# Side-chain substitutions in a minibinder against a CdiI immunity protein

The target is a CdiI immunity protein domain-containing protein from Methylocaldum.

Target sequence: MMSSFPHLDSFIHIYFGQDFDLIADNMEDLVADFARSSSPDDIRALRADIARFFQQADVESAFKQVYENDIDPHAWHHTADSFLRRVDFLLSNNNP

Starting minibinder sequence: SEAAEFYVRHVSARLLRKAAREGRVAEEQVVLLADELARRFPDPPEHLLEVLEERGPDLISSPAEVERFVEAFRRRYEERRAQ

Predicted structure:
């Protein structure tokens, strides 16, 4: 089944849900790392997926259902809502 | 597809950046190689991710090895598609 949020799925899986040694230990540096590796379209596409994700009726339940195997946002001191808003804010500030 | 290119670019960049922190790849090469892989292999089959995760870090040990990695990756990609 094709994902409804393919860029967000990839972002979370690659940067937050894996066995890689962490290159960065905070969200700001992880998003900066993503931005340095991105085409201009990558940032736009990820932000668009986040915006569409917020159109769902219950963001917390939807986030848990899709990403529970990758990330627990409470371990980052966030809800799903605040996590996604923080990512989006940081993406807006990492505009090359 | 654009989603597939996004995926390949960022998986590749993540693997290469680990090698760059260890001094095995130049930092400027991380972005260029990830973009090159995304453009050359924008429709990766599912097993391609497995190959990248299992063999990528082990294959990249220096800037000279990066060029060998791209060629080895291309060869495995073509072999997997032929099956």
């Amino acid at each position: 089944m094709m994902s409804s949020f393919p860029h967000l799925d990839s972002f979370i899986h690659i940067y937050f849900g894996q066995d890689f040694d962490l290159i960065a230990d905070n969200m700001e540096d992880l998003v900066a790392d993503f931005a340095r590796s991105s085409s201009p379209d990558d940032i736009r596409a990820l932000r668009a997926d986040i915006a569409r994700f917020f159109q769902q009726a219950d963001v917390e339940s939807a986030f848990k259902q899709v990403y529970e195997n990758d990330i627990d946002p409470h371990a980052w001191h966030h809800t799903a809502d605040s996590f996604l808003r923080r990512v989006d804010f940081l993406l807006s500030n990492n505009n090359p | 597809s654009e989603a597939a290119e996004f995926y390949v670019r960022h998986v590749s960049a993540r693997l290469l950046r680990k090698a760059a922190r260890e001094g095995r790849v130049a930092e400027e090469q991380v972005v260029l190689l990830a973009d090159e892989l995304a453009r050359r292999f924008p429709d990766p089959p599912e097993h391609l991710l497995e190959v990248l995760e299992e063999r990528g870090p082990d294959l990249i040990s220096s800037p000279a090895e990066v060029e060998r990695f791209v060629e080895a990756f291309r060869r495995r990609y073509e072999e997997r598609r032929a099956q």

All structures are computed, as is every judgment that a change strengthens, weakens or preserves binding; nothing is measured.

## The first helix and its neighbours

The first candidate carries R14Y, R21M and E65D, which together raise predicted binding. In the binder's first helix, Arg14 lies against target Ile14 alone. Tyr14 also reaches target Tyr15, Phe20, Asp21 and Ile23, and hydrogen-bonds to the loop backbone at Asp21 and Ile23. A ring with a polar tip plausibly suits this hydrophobic patch edged by exposed backbone, although its effect is not isolated. Binder Met21 only grazes target Ile23, and Asp65, in the binder's fourth helix, makes no lasting contact. This candidate becomes the reference, the best design so far, on which further substitutions are made.

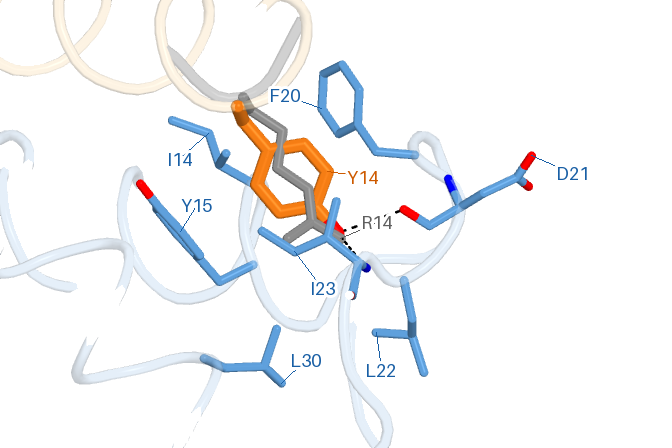
R14Y beside target Ile14, Tyr15, Phe20, Asp21 and Ile23, with the old side chain gray, the new one orange and target residues blue. Here and below, any dashes link polar atoms that lie close in one sampled model; the text follows the consensus of the predictions, so the two can differ.

For R9H, A13L and Y14R, the prediction is that binding is sharply down. Binder His9 trades a salt bridge with target Asp42 for a hydrogen bond to the backbone of Ser37, a target residue that position 13 still only brushes. The restored Arg14 turns to target Gln18 and Asp19, and these polar contacts apparently cannot replace the lost packing and salt bridge.

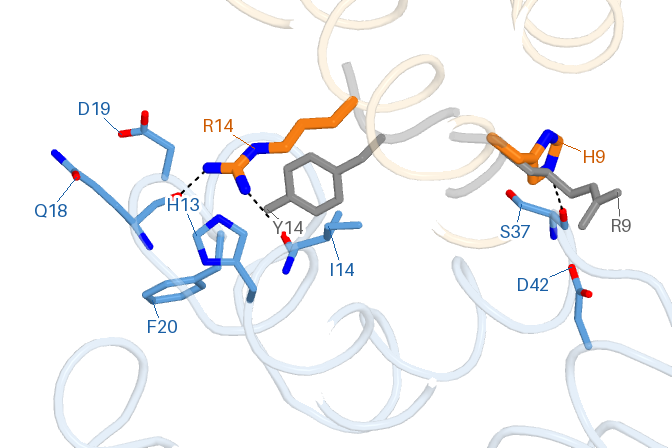
Y14R and R9H with target Gln18, Asp19, Ser37 and Asp42.

After H10Y, V11L, R17E and K18G, the computed affinity is far lower, and no reliable complex emerges. In the reference, binder His10 sits against target Phe34 and hydrogen-bonds to Ser38 and Asp42, where tyrosine may be too large. Binder Arg17 and Lys18 also give up the charges that pair with target Asp33 and Asp21.

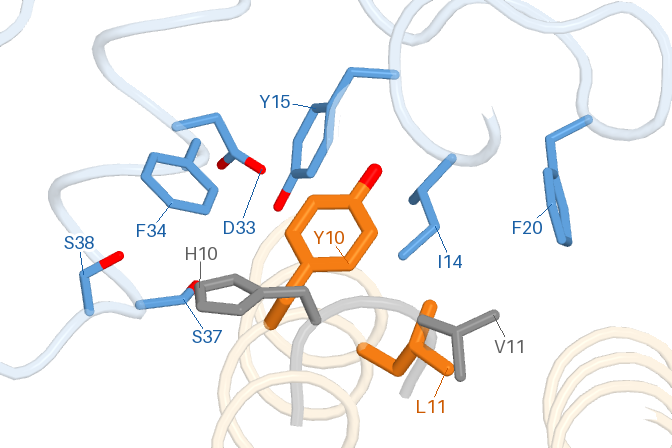
H10Y and V11L overlaid on the reference pose, near target Ile14, Phe34 and Ser38.

The F6T, H10F and M21D mutant should bind much less avidly than the reference. Its placement is uncertain, so any explanation rests on the old contacts. Threonine probably cannot fill the space of binder Phe6 among target His7, Ser10, Phe34 and Asp42, and phenylalanine cannot form the hydrogen bonds of binder His10.

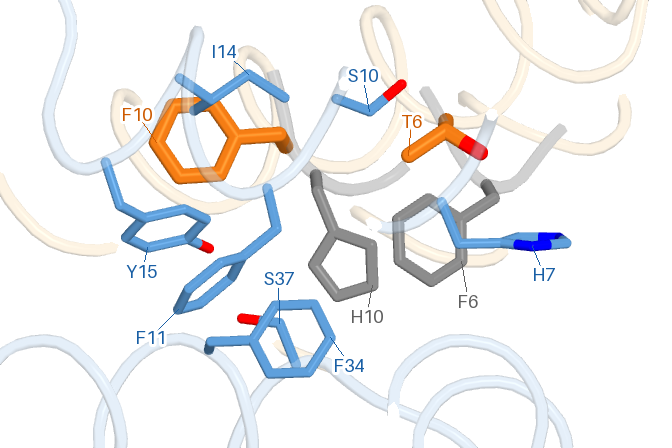
H10F and F6T overlaid on the reference pose, near target His7, Ser10 and Phe34.

Here Y14F and R17Y greatly lower predicted binding, leaving no dependable model of the complex. Binder Phe14 keeps the ring but lacks a hydroxyl to offer the target's loop backbone, while Tyr17 cannot form a salt bridge with target Asp33. Either loss could be responsible.

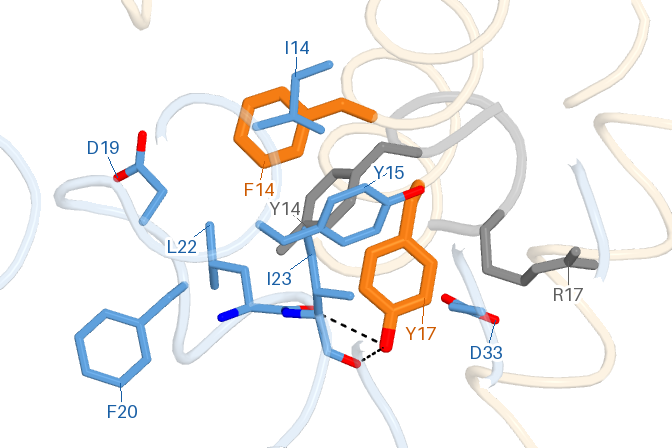
Y14F and R17Y with target Ile14, Tyr15, Ile23 and Asp33.

With Y7E, R9Q and R17Y, modelled binding is far down, and the binder's position is unresolved. The substitutions remove a ring that covers target Ser10 and Ile14, along with the arginines paired with target Asp42 and Asp33. A more negative helix is probably a poor match for this acidic surface.

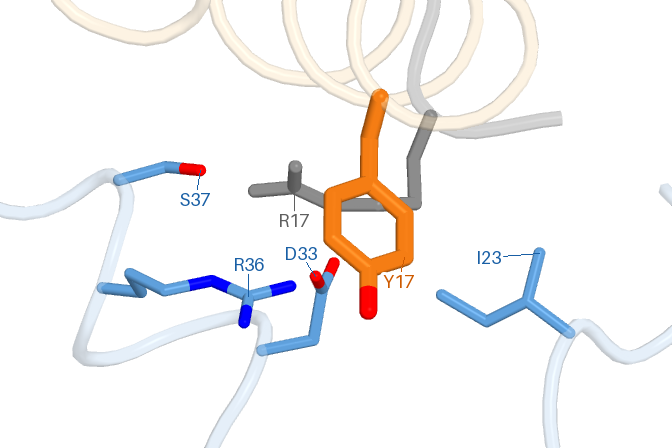
R17Y overlaid on the reference pose, near target Ile23, Asp33, Arg36 and Ser37.

After Y7P, R9K and A13V, the expected affinity is much lower, with no trustworthy pose. Proline removes the ring that meets target Ser10 and Ile14 and, lacking a backbone amide hydrogen, may distort the binding helix. Binder Lys9 retains its charge, but neither it nor Val13 can be judged separately.

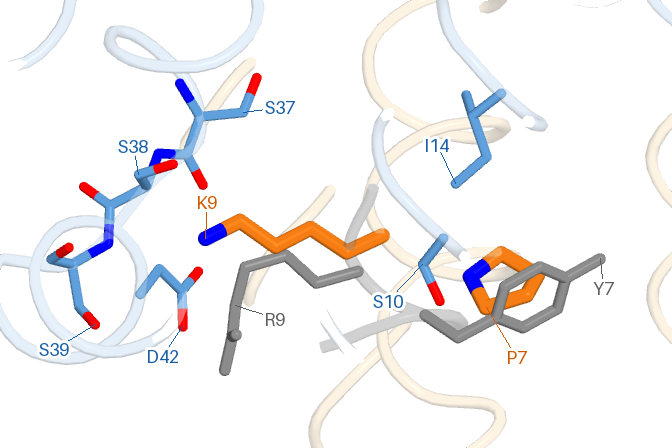
Y7P and R9K overlaid on the reference pose, near target Ser10, Ile14 and Asp42.

The candidate with F6H, R9H, R17D and E27A is predicted to bind far less avidly than the reference, and cannot be placed reliably. Binder position 6 becomes more polar where it had met target Phe34, position 9 loses the arginine paired with target Asp42, and Asp17 would likely repel target Asp33. Glu27, in the binder's second helix, has only marginal contact with target Arg36 to lose.

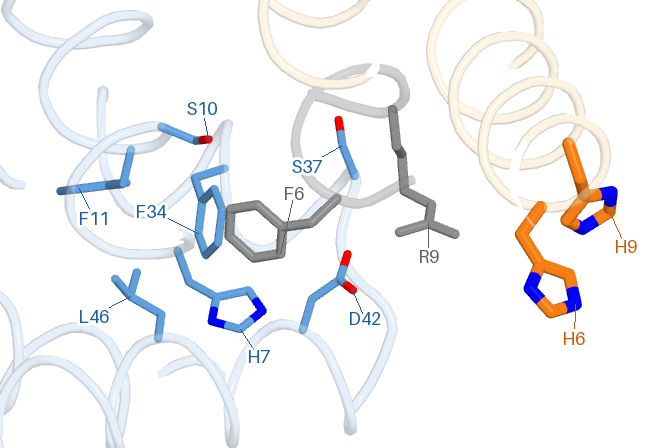
F6H and R9H overlaid on the reference pose, near target His7, Phe34 and Asp42.

## Around target His7 and Asp42

Together, E2F, A13P and K18D lower computed binding severely, and no clear binding mode remains. Binder Glu2 hydrogen-bonds to target His7, which phenylalanine cannot do. Proline again interrupts the binder's first helix, and Asp18 reverses the charge facing target Asp21, so each substitution offers a possible cause.

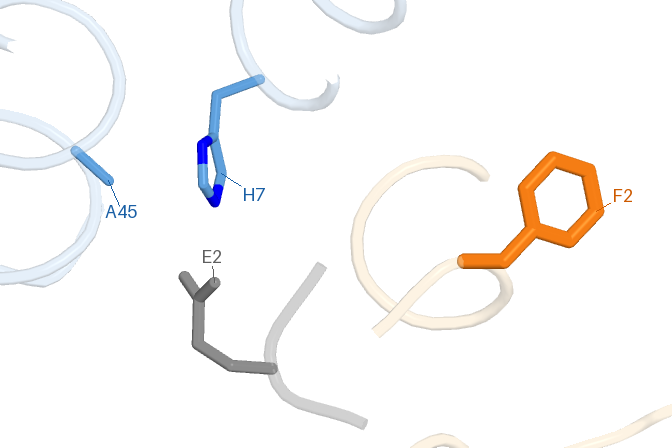
E2F overlaid on the reference pose, near target His7 and Ala45.

For R9G and H10K, the prediction is a steep fall in binding, without a credible pose. Both original binder residues engage target Asp42. Lysine could in principle pair with it, but probably cannot mimic the histidine ring against target Phe34, Ser37 and Ser38, and glycine may loosen the helix.

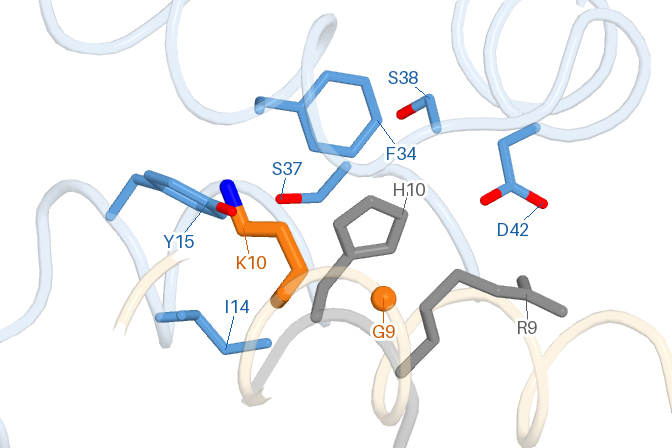
H10K and R9G overlaid on the reference pose, near target Phe34, Ser38 and Asp42.

After E2I, M21I, E27Q and L49M, the modelled affinity is far lower and the complex is poorly defined. Isoleucine cannot keep binder Glu2's hydrogen bond to target His7, but the other positions have little or no target contact. The contacts do not readily explain so large a loss.

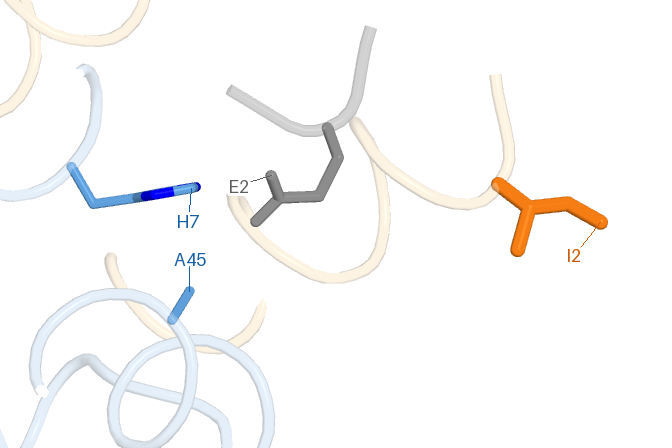
E2I overlaid on the reference pose, near target His7 and Ala45.

## Target Ile14 and the adjoining loop

The A4S, V11H, E46D and H47F mutant is expected to bind more avidly than the reference, and replaces it. Only position 11 touches the target: valine meets target Ile14 and Phe20, whereas histidine keeps just Ile14. Binder Val31 gains contact with target Ser37, while binder Tyr14 and Leu15 leave target Phe20, and Lys18 loses its salt bridge to target Asp21. These shifts do not account for the gain, which could also arise from the binder's Ser4 or its altered third helix.

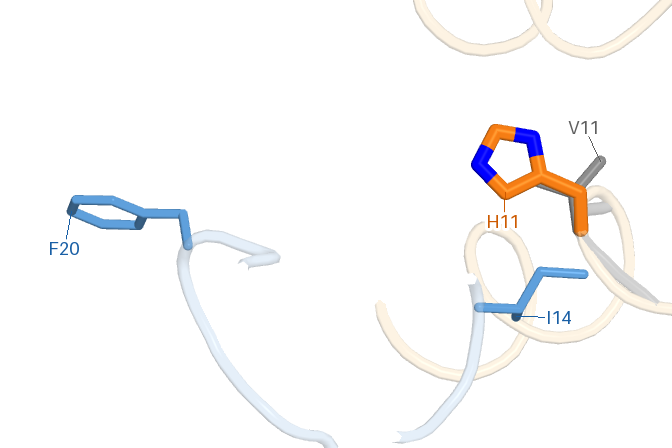
V11H with target Ile14 and Phe20.

Here H11M, Y14R, M21R and V31D lower predicted binding. Binder Met11 still rests on target Ile14, Arg21 gains a salt bridge to target Asp21, and Asp31 hydrogen-bonds to target Ser37. Binder Arg14 stays against target Ile14 and Tyr15 but loses Ile23 and the hydrogen bonds to the loop backbone. The added polar contacts seem not to compensate for the tyrosine.

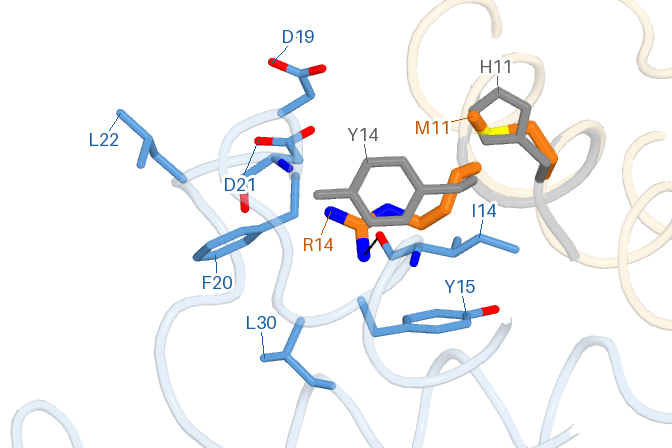
Y14R and H11M with target Ile14, Tyr15, Phe20 and Asp21.

With E2A, H10F, Y14N and V31S, computed binding is heavily down, and the new contacts cannot be established. The candidate replaces the side chains that hydrogen-bond to target His7, Asp42 and the loop backbone, as well as the valine against target Ser37. The interface is probably weakened along its whole length.

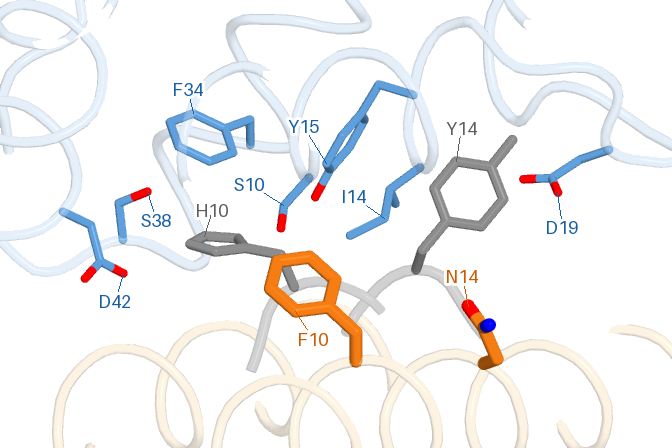
H10F and Y14N overlaid on the reference pose, near target Ile14, Phe34 and Asp42.

After Y7R and Y14W, the predicted affinity is much lower. Binder Trp14 covers target Ile14, Tyr15, Asp19 and Ile23 but forms no hydrogen bonds to the loop backbone, suggesting that aromatic bulk is not enough. However, binder Arg7 also loses target Ile14, keeping only Ser10, and binder Glu2 parts from target His7, so the cause may be shared.

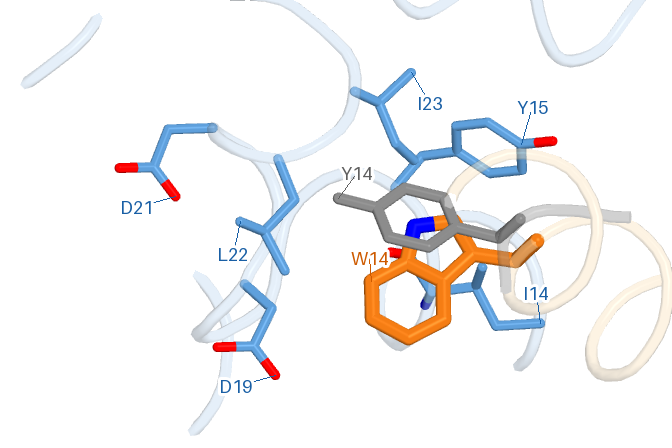
Y14W with target Ile14, Tyr15, Asp19 and Ile23.

The E2M, H10K, Y14Q and V31A mutant is expected to bind far less avidly than the reference, and has no convincing pose. Flexible side chains replace the binder's His10 and Tyr14 rings, and presumably cannot combine packing with hydrogen bonding as the rings do. The partners of target His7 and Ser37 at binder positions 2 and 31 change as well.

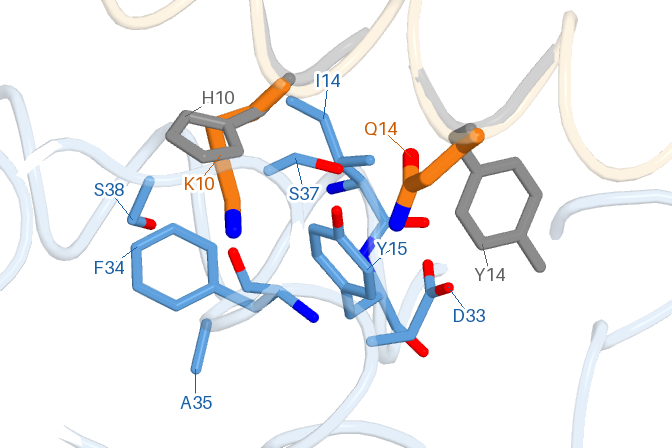
Y14Q and H10K overlaid on the reference pose, near target Ile14, Tyr15 and Phe34.

For F6S, Y7A and Y14N, predicted binding is sharply down, with no settled placement. Small side chains replace the aromatic residues that cover target Phe34, Ile14 and Ile23, which likely removes much of the buried hydrophobic surface.

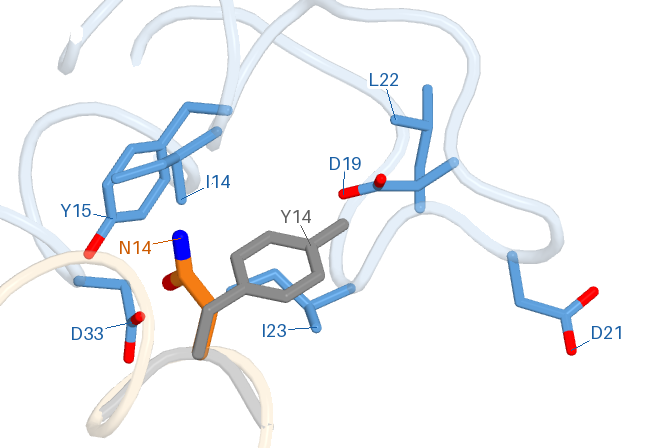
Y14N overlaid on the reference pose, near target Ile14, Asp21 and Ile23.

After M21A and P45G, the computed affinity is higher, and both substitutions are kept. Binder Ala21 gives up methionine's glancing contact with target Ile23, and position 45, in a binder loop, has no lasting contact before or after. Binder Arg17 now lies against target Arg36 and hydrogen-bonds to Ser37, while binder Glu2 no longer sits near the like charge of target Asp42. A smaller neighbour one helical turn away may let Arg17 settle, although the loop glycine could also contribute.

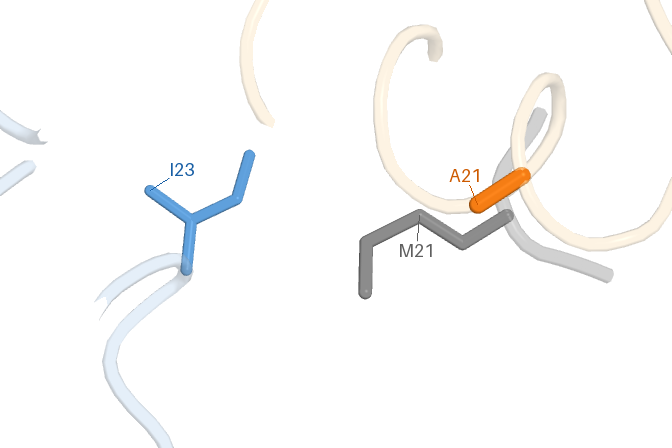
M21A with target Ile23.

## The interface as a whole

This last candidate is the best overall, with a confidently modelled interface and predicted binding far stronger than at the start. It carries A4S, V11H, R14Y, R21A, P45G, E46D, H47F and E65D.

Final sequence: SEASEFYVRHHSAYLLRKAAAEGRVAEEQVVLLADELARRFPDPGDFLLEVLEERGPDLISSPADVERFVEAFRRRYEERRAQ

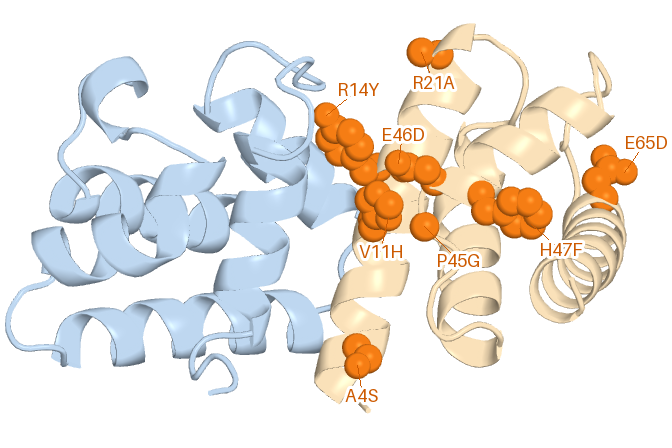
The final complex, with the target pale blue, the binder pale orange and side chains that differ from the start as orange spheres.

The predictions favor an interface carried by the binder's first helix, although every candidate combines substitutions and individual roles remain inferred. Its core is aromatic: Phe6 against target His7 and Phe34, Tyr7 over target Ser10 and Ile14, and His10 on target Phe34 with a hydrogen bond to Asp42. At binder position 14 they favor tyrosine, which covers target Ile14, Tyr15 and Ile23 while bonding to the loop backbone. Around this core, binder Arg9 and Arg17 supply positive charge to target Asp42 and Asp33, Glu2 hydrogen-bonds to target His7, and Lys18 rests on target Ile23. Binder position 11 accepts histidine, and position 21 can be small.

The predictions disfavor candidates that shrink the aromatic residues, replace the hydrogen-bonding rings at binder positions 10 and 14, put acids at 17 or 18, or introduce proline into the binding helix.